# Tuning a minibinder against an AraC-family regulator

The target is an AraC-family transcriptional regulator from Bacillota, possibly a single domain of it.

Target sequence: MDKFLFINVMITFIETRIKRKIDYDELVYETGFSLPYIRELFQCQMNKSLYRYILERKIANAAFECRYTDRSLLSIGMSYGFNNADAFTRAFKRIVGTTPSELRKMDITIRRTKLCAGVYGIELFILNDKTMKGKGKNEE

Starting minibinder: MSFIQVIEILVRIFVRAANDDLDDEEVDEVMSYMVEVLVEYPKQNRDGRLEEEGREFVESLVDDDEYADNLEVFTEFRDRFLEELDD

In silico complex, binder last:
Amino acid sequence: MDKFLFINVMITFIETRIKRKIDYDELVYETGFSLPYIRELFQCQMNKSLYRYILERKIANAAFECRYTDRSLLSIGMSYGFNNADAFTRAFKRIVGTTPSELRKMDITIRRTKLCAGVYGIELFILNDKTMKGKGKNEE
Amino acid sequence: MSFIQVIEILVRIFVRAANDDLDDEEVDEVMSYMVEVLVEYPKQNRDGRLEEEGREFVESLVDDDEYADNLEVFTEFRDRFLEELDD
Repeated sequence: MDKFLFINVMITFIETRIKRKIDYDELVYETGFSLPYIRELFQCQMNKSLYRYILERKIANAAFECRYTDRSLLSIGMSYGFNNADAFTRAFKRIVGTTPSELRKMDITIRRTKLCAGVYGIELFILNDKTMKGKGKNEE
Repeated sequence: MSFIQVIEILVRIFVRAANDDLDDEEVDEVMSYMVEVLVEYPKQNRDGRLEEEGREFVESLVDDDEYADNLEVFTEFRDRFLEELDD
């Protein structure tokens, strides 16, 4: 299998299951590749470990839920597999740059990082552009 | 593994998630990503046979009894794929 096609199969698998425990036996079954090879491929192609990629994507999804839902921060963290609030908060702050509680209070617009073919994983936790909204007026 | 075999894997991965866990916005996002991947590969290889194989496979999905319960999803996937491929 071409490495480009393979990495995108892996990304699709992970992103569609990001809100659950990732079942690596299913991934091995679908691709026919061993887990050590899959991990090596991710490091080589993504310049990032499979674990780090999954963690960042879980946090990106959690950030969206923190900003746009009424779910408790504990419930959000647990749904992404964190065992306690401290672990969730530390990982969240390291990746997003602020705590879940602070993000929820911010008057900003965010969106989940968009998946892009050929730019895999680059936009993992993009806060939305806070620049001025266009008014639609011509200024000449 | 061939280009068609990869598309088959992506479709299976997508359908299982779309039936079980994803909301409409998440289905839309994953569908757009899959279309981008499947359009980019034939373009990068400049291979018209890959393009034609992809078209034939994606068009067959809407008639496939295995995916009849997902007809609306695969109709939209086909339409997006063909539109992007012709750009």

Every structure and effect here is computed rather than measured, with outcomes drawn from comparing predicted interfaces.

## The contact faces of the binder's helices

Q: Binder M34, in helix 2, has no steady contact with the target. Is predicted binding weaker or stronger with M34Y?

A: Much weaker, so the starting sequence remains the working design. The variant cannot be placed reliably on the target. Perhaps the bulky ring disturbs the binder's own packing, but the contacts offer no explanation.

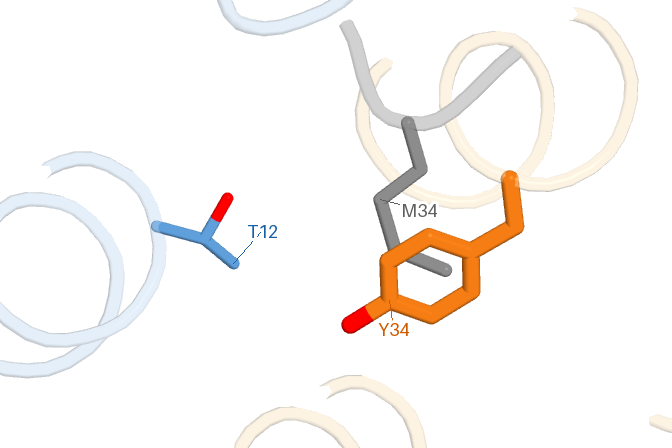
M34Y near target T12, with the old side chain gray, the new one orange and the target blue. Dashes in these pictures mark polar contacts in a single prediction; the description keeps to bonds found in a majority of the models.

Q: Further along helix 2, Y41 rests against target D2, F4 and L5. How is the Y41L variant expected to bind compared with the working design?

A: More weakly, and Y41 stays. No dependable binding arrangement emerges, which suggests that being hydrophobic is not enough to suit this site.

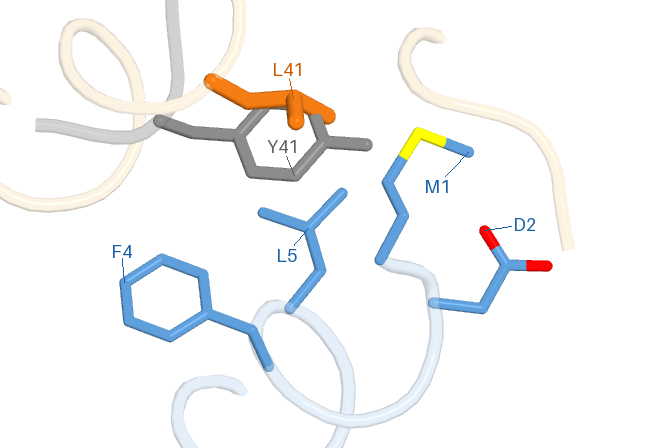
Y41L beside target D2, F4 and L5.

Q: In helix 1, I13 lies against target T12 and F13, and its backbone hydrogen-bonds to target R17. Is I13K predicted to enhance affinity, reduce it or leave it alone?

A: To reduce it greatly, so it is dropped. The binder's placement becomes uncertain, probably because lysine brings a positive charge into a partly nonpolar site beside an arginine.

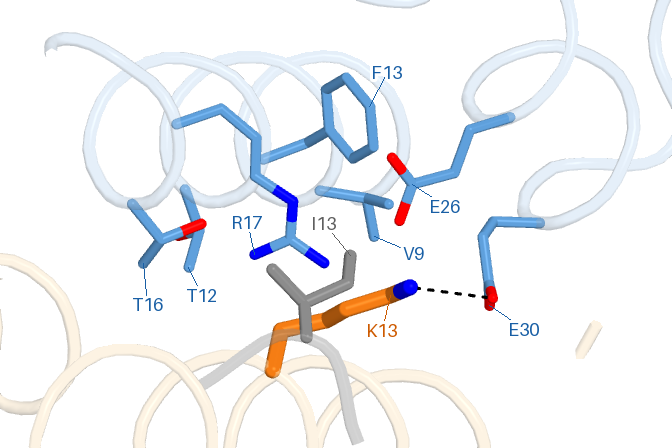
I13K among target T12, F13, R17 and E30.

Q: Y41T swaps the ring lying on target D2, F4 and L5 for a small polar side chain. Does it show enhanced predicted affinity?

A: No, comparable, and Y41 is retained. Threonine only grazes target L5, so the ring appears dispensable. The contacts do not explain why threonine is tolerated when leucine is not.

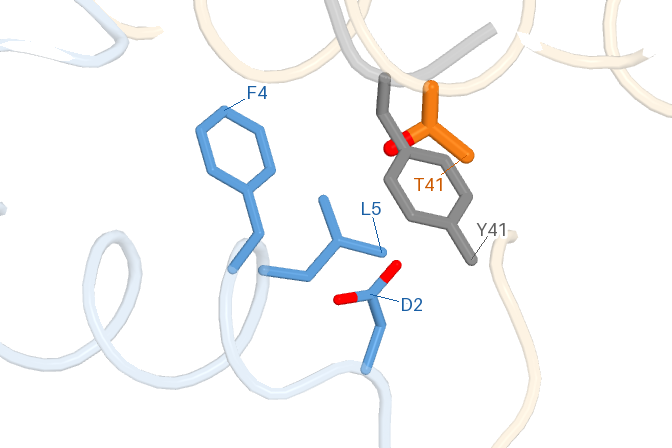
Y41T beside target D2, F4 and L5.

Q: Y33, in helix 2, hydrogen-bonds to target N8 and contacts target I11, L115, C116 and A117. Before Y33L goes on an order sheet, is it expected to hurt binding?

A: No, it is predicted to help, and it joins the working design. Leucine lightly touches target N8, I11, T12 and A117, while binder V37 gains contact with target F4. The smaller side chain may let the helix settle more favorably, outweighing the lost hydrogen bond.

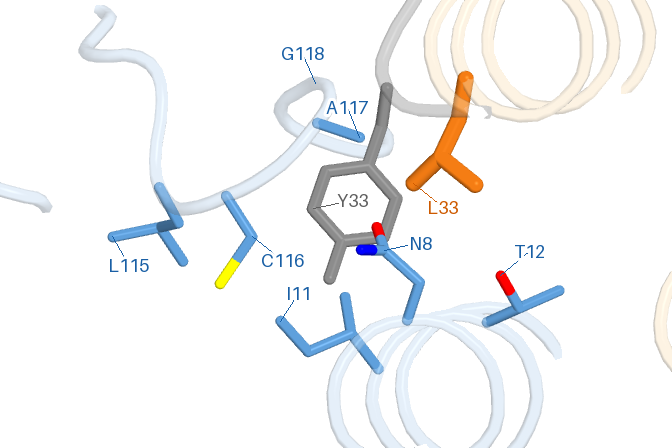
Y33L among target N8, I11, T12 and L115 to G118.

## The connecting loop and its flanking helices

Q: In the binder's loop, D21 forms a salt bridge with target R20, and L22 contacts target T16. In helix 2, E29 brushes target R112 and Y41 covers target D2, F4 and L5. Weaker or stronger: the modelled binding with D21P, L22Y, E29R and Y41W?

A: Far weaker, and none is kept. No trustworthy complex is predicted. Removing acids near target arginines could contribute, as could the larger rings, but no mutation can be singled out.

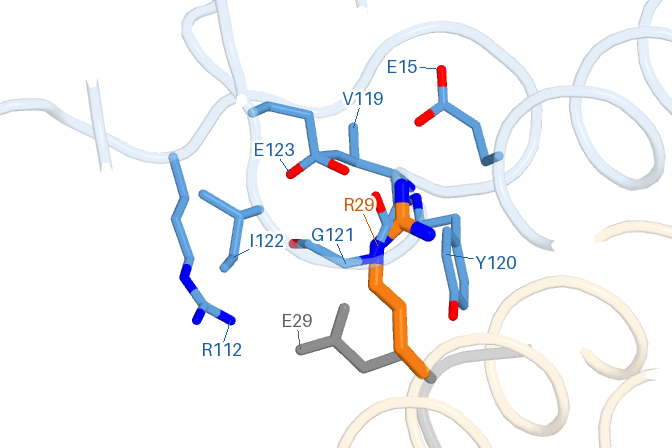
E29R near target E15 and R112, with the variant laid onto the earlier design's pose.

Q: V6, in helix 1, touches target M1 and L5. How does predicted binding with V6A compare with the working design?

A: It is tighter, and V6A is carried forward. Alanine still meets target L5, binder M1 gains target L5 and F33, and binder Y41 hydrogen-bonds to target D2. Trimming the side chain probably lets its neighbors fit more closely.

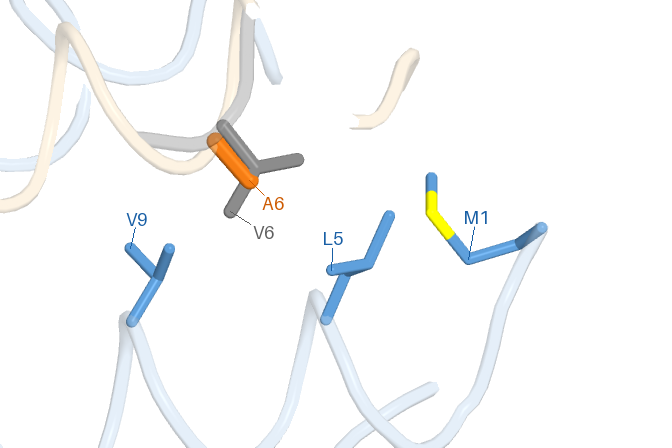
V6A beside target M1, L5 and V9.

Q: In helix 1, L10 contacts target V9 and T12, and I13 meets target T12, F13 and R17. In helix 2, V37 lies on target F4 and N8, and E40 grazes that F4. Are L10M, I13V, V37T and E40I together enhancing, reducing or neutral for predicted affinity?

A: Enhancing, and all four enter the working design. M10 adds target N8, V13 adds target E30, T37 hydrogen-bonds to target N8, and I40 settles against target F4. Elsewhere, binder D21, D23 and E29 gain polar links to target K19, R112 and L115 respectively, while binder R16 loses its salt bridge to target E26. Matching a hydroxyl to an amide and a hydrocarbon to a ring plausibly helps, but the credit belongs to the set.

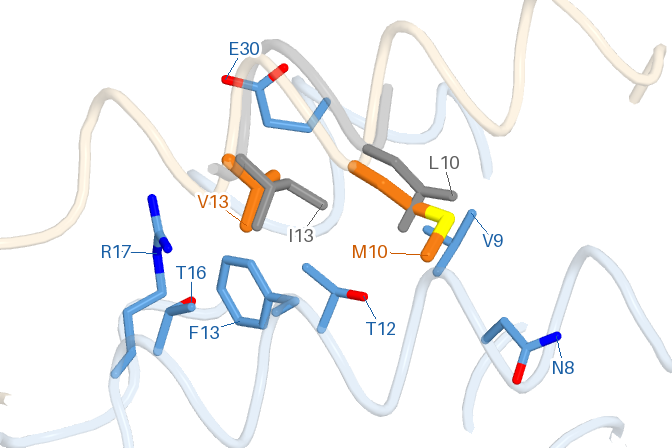
I13V and L10M among target N8, V9, T12, F13 and E30.

Q: Binder D69 sits in a later loop and has no steady target contact. Does D69G enhance computed affinity?

A: No, it is comparable, and D69 stays. Glycine makes no lasting contact either, as expected away from the interface.

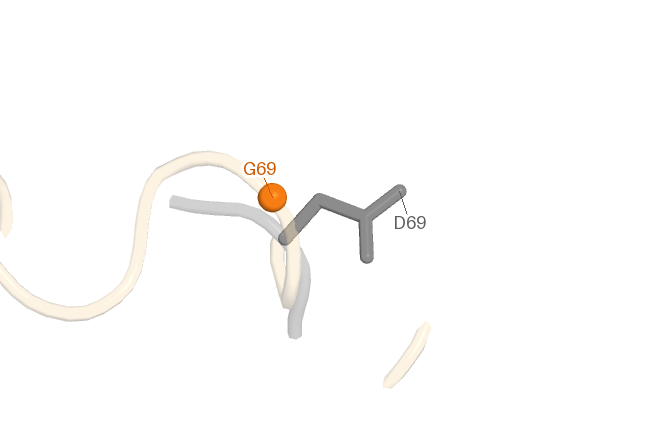
D69G, with no target residue close enough to be drawn.

Q: Binder D21 touches target K19 and R20, with a backbone hydrogen bond to the first and a salt bridge to the second. Would ordering D21G mean a predicted loss of binding?

A: No, it is essentially neutral, and it is not adopted. The glycine backbone hydrogen-bonds to target R20, and binder D23 switches from target R112 to K19. Such reshuffling may offset the missing salt bridge.

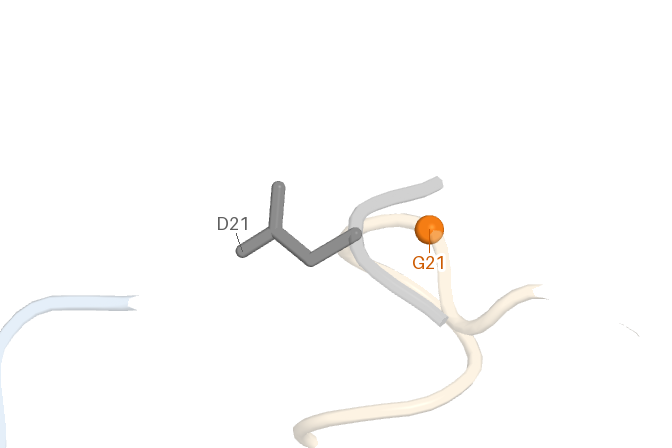
D21G, with the old binder laid onto the new pose and no target residue close enough to be drawn.

## The center of the interface

Q: Binder M10 lies on target N8, V9 and T12, and V13 on target T12, F13 and E30. Binder T37 meets target F4 and N8, and Y41 target D2, F4 and L5. Is predicted binding weaker or stronger with M10W, V13Q, T37M and Y41F?

A: Much weaker, and the set is discarded. The binder has no reliable placement. Larger side chains may crowd the center, and the hydroxyls available to target N8 and D2 are gone, though these effects cannot be separated.

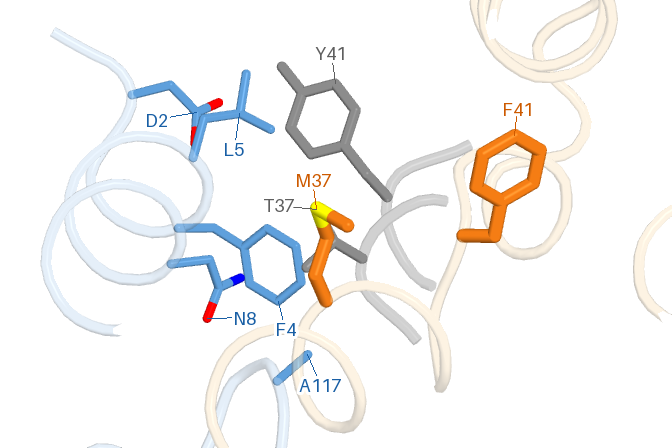
T37M and Y41F near target D2, F4, L5 and N8, with the variant laid onto the earlier design's pose.

Q: V30, in helix 2, leans on target T16. How is the V30I variant expected to bind?

A: About as the working design does, so V30 stays. Isoleucine also reaches target L115, but binder T37 loses contact with target F4, and the changes may cancel.

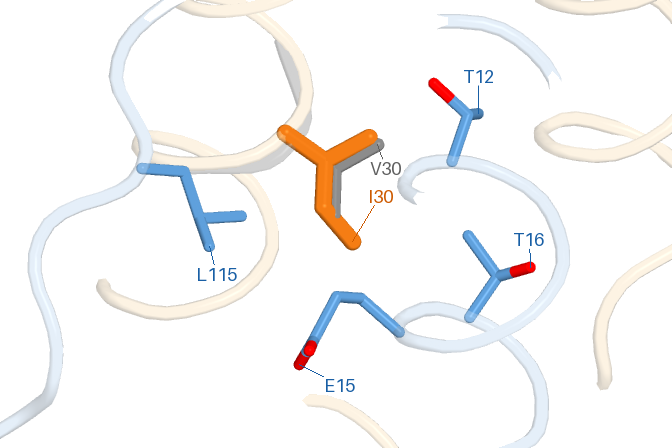
V30I near target T16 and L115.

## The rim of the interface

Q: Binder loop residue A17 touches target T16. In helix 2, E26 forms salt bridges with target K19 and R112, E29 hydrogen-bonds to the target L115 backbone, and L33 contacts target I11, C116 and A117. Do A17L, E26D, E29L and L33A together raise, lower or preserve predicted affinity?

A: They lower it and are left out. L17 adds target R17 and R20, but D26 and L29 hold no steady contacts, and A33 only skims target T12. Weakened anchoring along helix 2 probably outweighs the loop's gain.

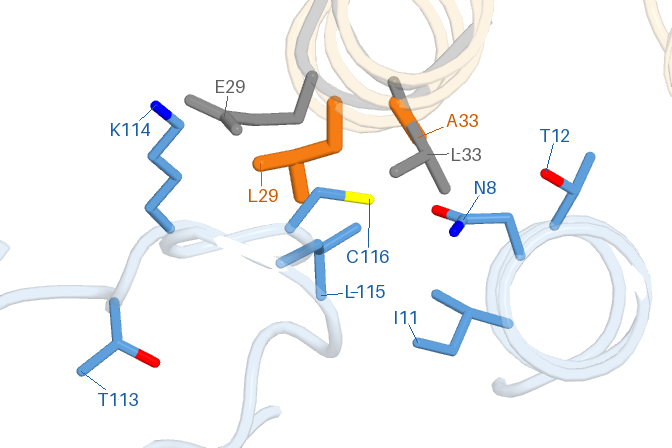
L33A and E29L near target I11, T12, L115 and C116.

Q: In helix 1, F3 grazes target L5 and A6 rests on it. In helix 2, E25 pairs with target R112 and E29 bonds to the target L115 backbone. Do F3Y, A6V, E25D and E29W enhance modelled affinity?

A: No, it is greatly diminished, and none is kept. Y3 and V6 still meet target L5, D25 scarcely reaches target R112, and W29 lies on target T113 and K114. Binder L33 loses target A117. Undoing the favorable V6A likely contributes, and the lost polar links may too.

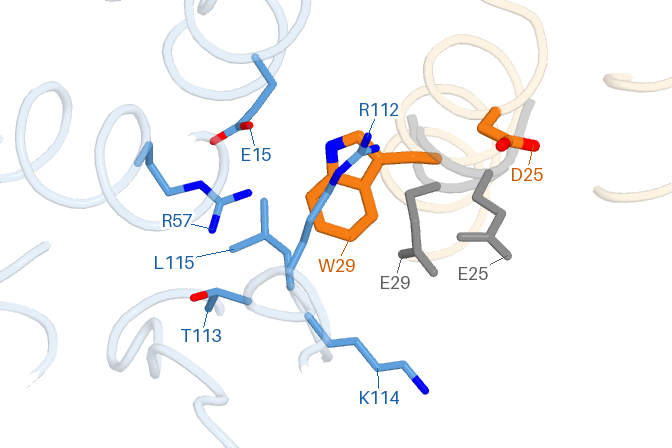
E29W and E25D near target R112 to L115.

Q: S2, in the binder's opening loop, just brushes target L5. If S2N is ordered, should binding be expected to suffer?

A: No, the prediction is essentially neutral, and S2 stays. Asparagine makes the same glancing contact, suggesting that little depends on it.

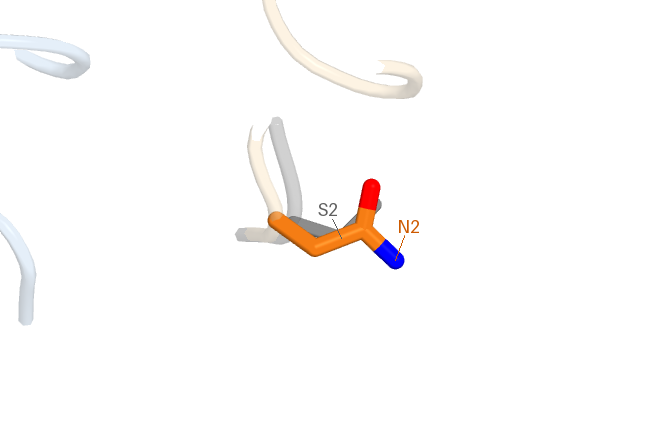
S2N, with no target residue close enough to be drawn.

Q: In helix 1, I9 contacts target V9 and E30, and R12 forms a salt bridge with that E30. Binder D23, in the loop, pairs with target R112, and binder E26 with target K19 and R112. Weaker or stronger: predicted binding with I9K, R12Y, D23T and E26Y?

A: Weaker, so the working design stands. K9 touches target V9 and T31 and bonds to the target E30 backbone, while Y26 hydrogen-bonds to target E15 and N61. However, Y12 hardly meets target E30, and T23 has no steady partner. The new contacts apparently fail to repay the lost salt bridges.

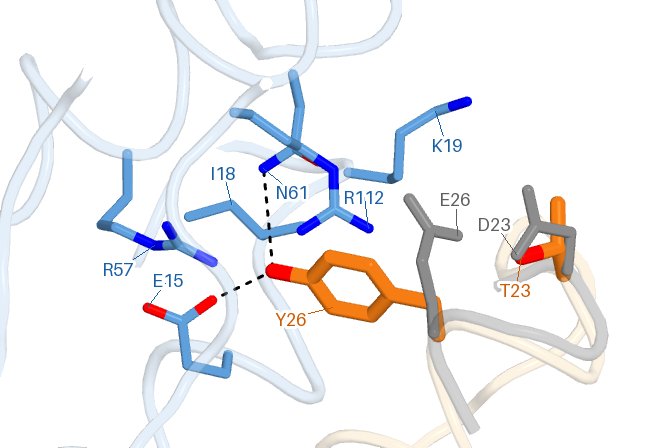
E26Y and D23T near target E15, K19, N61 and R112.

Q: Binder I9 and R12 both contact target E30, with I9 also on target V9. Binder D21 engages target K19 and R20, and D23 target R112. How does a variant with I9L, R12H, D21E and D23N compare in computed binding?

A: It binds more weakly and is set aside. L9 keeps only target V9, H12 hydrogen-bonds to target E30, E21 retains its polar links, and N23 grazes target K19. Lost charge pairing at binder positions 12 and 23, shared with the previous step, is a plausible but unisolated cause.

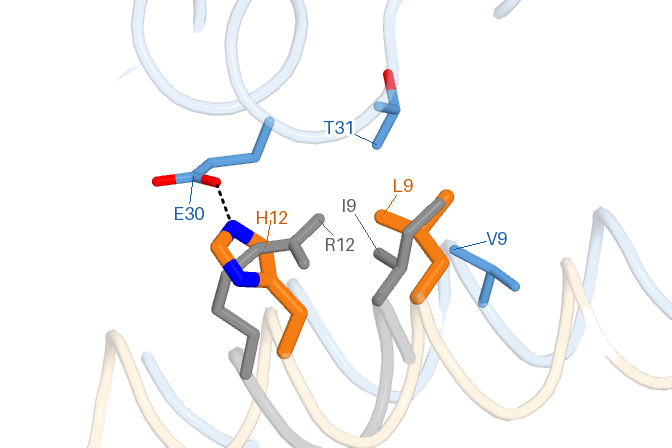
I9L and R12H near target V9, E30 and T31.

Q: Binder E29 touches target L115 and hydrogen-bonds to its backbone. Is E29S predicted to be affinity-enhancing, affinity-reducing or neutral?

A: Neutral, and E29 stays. Serine preserves both interactions, so a small polar group seems sufficient. Binder L33 gains target T12 while binder T37 loses target F4.

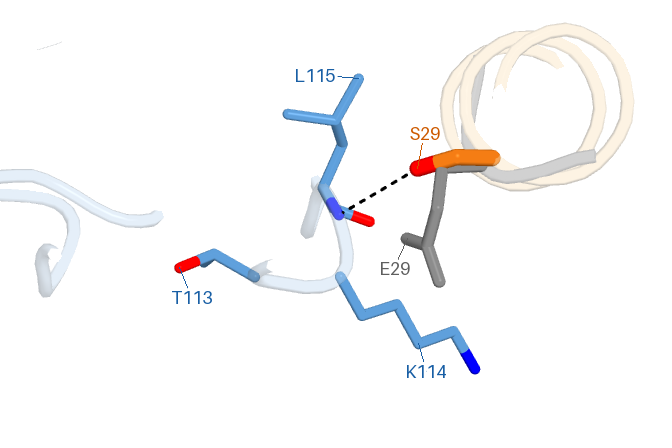
E29S beside target T113, K114 and L115.

## The whole interface

The best design carries V6A, L10M, I13V, Y33L, V37T and E40I. Its interface is confidently modelled, and it is predicted to bind far better than the start.

Final sequence: MSFIQAIEIMVRVFVRAANDDLDDEEVDEVMSLMVETLVIYPKQNRDGRLEEEGREFVESLVDDDEYADNLEVFTEFRDRFLEELDD

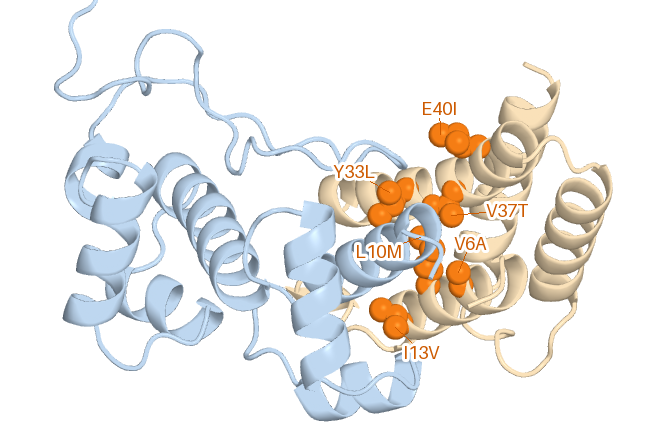
The final complex, with the target pale blue, the binder pale orange and the side chains that differ from the start as orange spheres.

What does this target want from a binder? The predictions favor modest, mostly nonpolar side chains along the target helix from F4 to T16. Alanine at binder position 6 and leucine at 33 have the clearest support, since each helps alone by replacing something larger. M10, V13, T37 and I40 are favored as a group, supplying packing and a hydrogen bond to target N8. Binder Y41 covers the end of this surface, where threonine is tolerated and leucine is not.

Around that center, the predictions favor complementary charges: binder R12 facing target E30, and binder D23, E25 and E26 facing the basic patch of target K19 and R112. That evidence comes only from combined mutations. Binder position 29 can reach the target L115 backbone with either glutamate or serine, and positions 2, 21, 30 and 69 tolerate the single mutations tried.

The predictions argue against lysine at binder position 13 and tyrosine at 34 and, less directly, against crowding the center or stripping several salt bridges from the rim.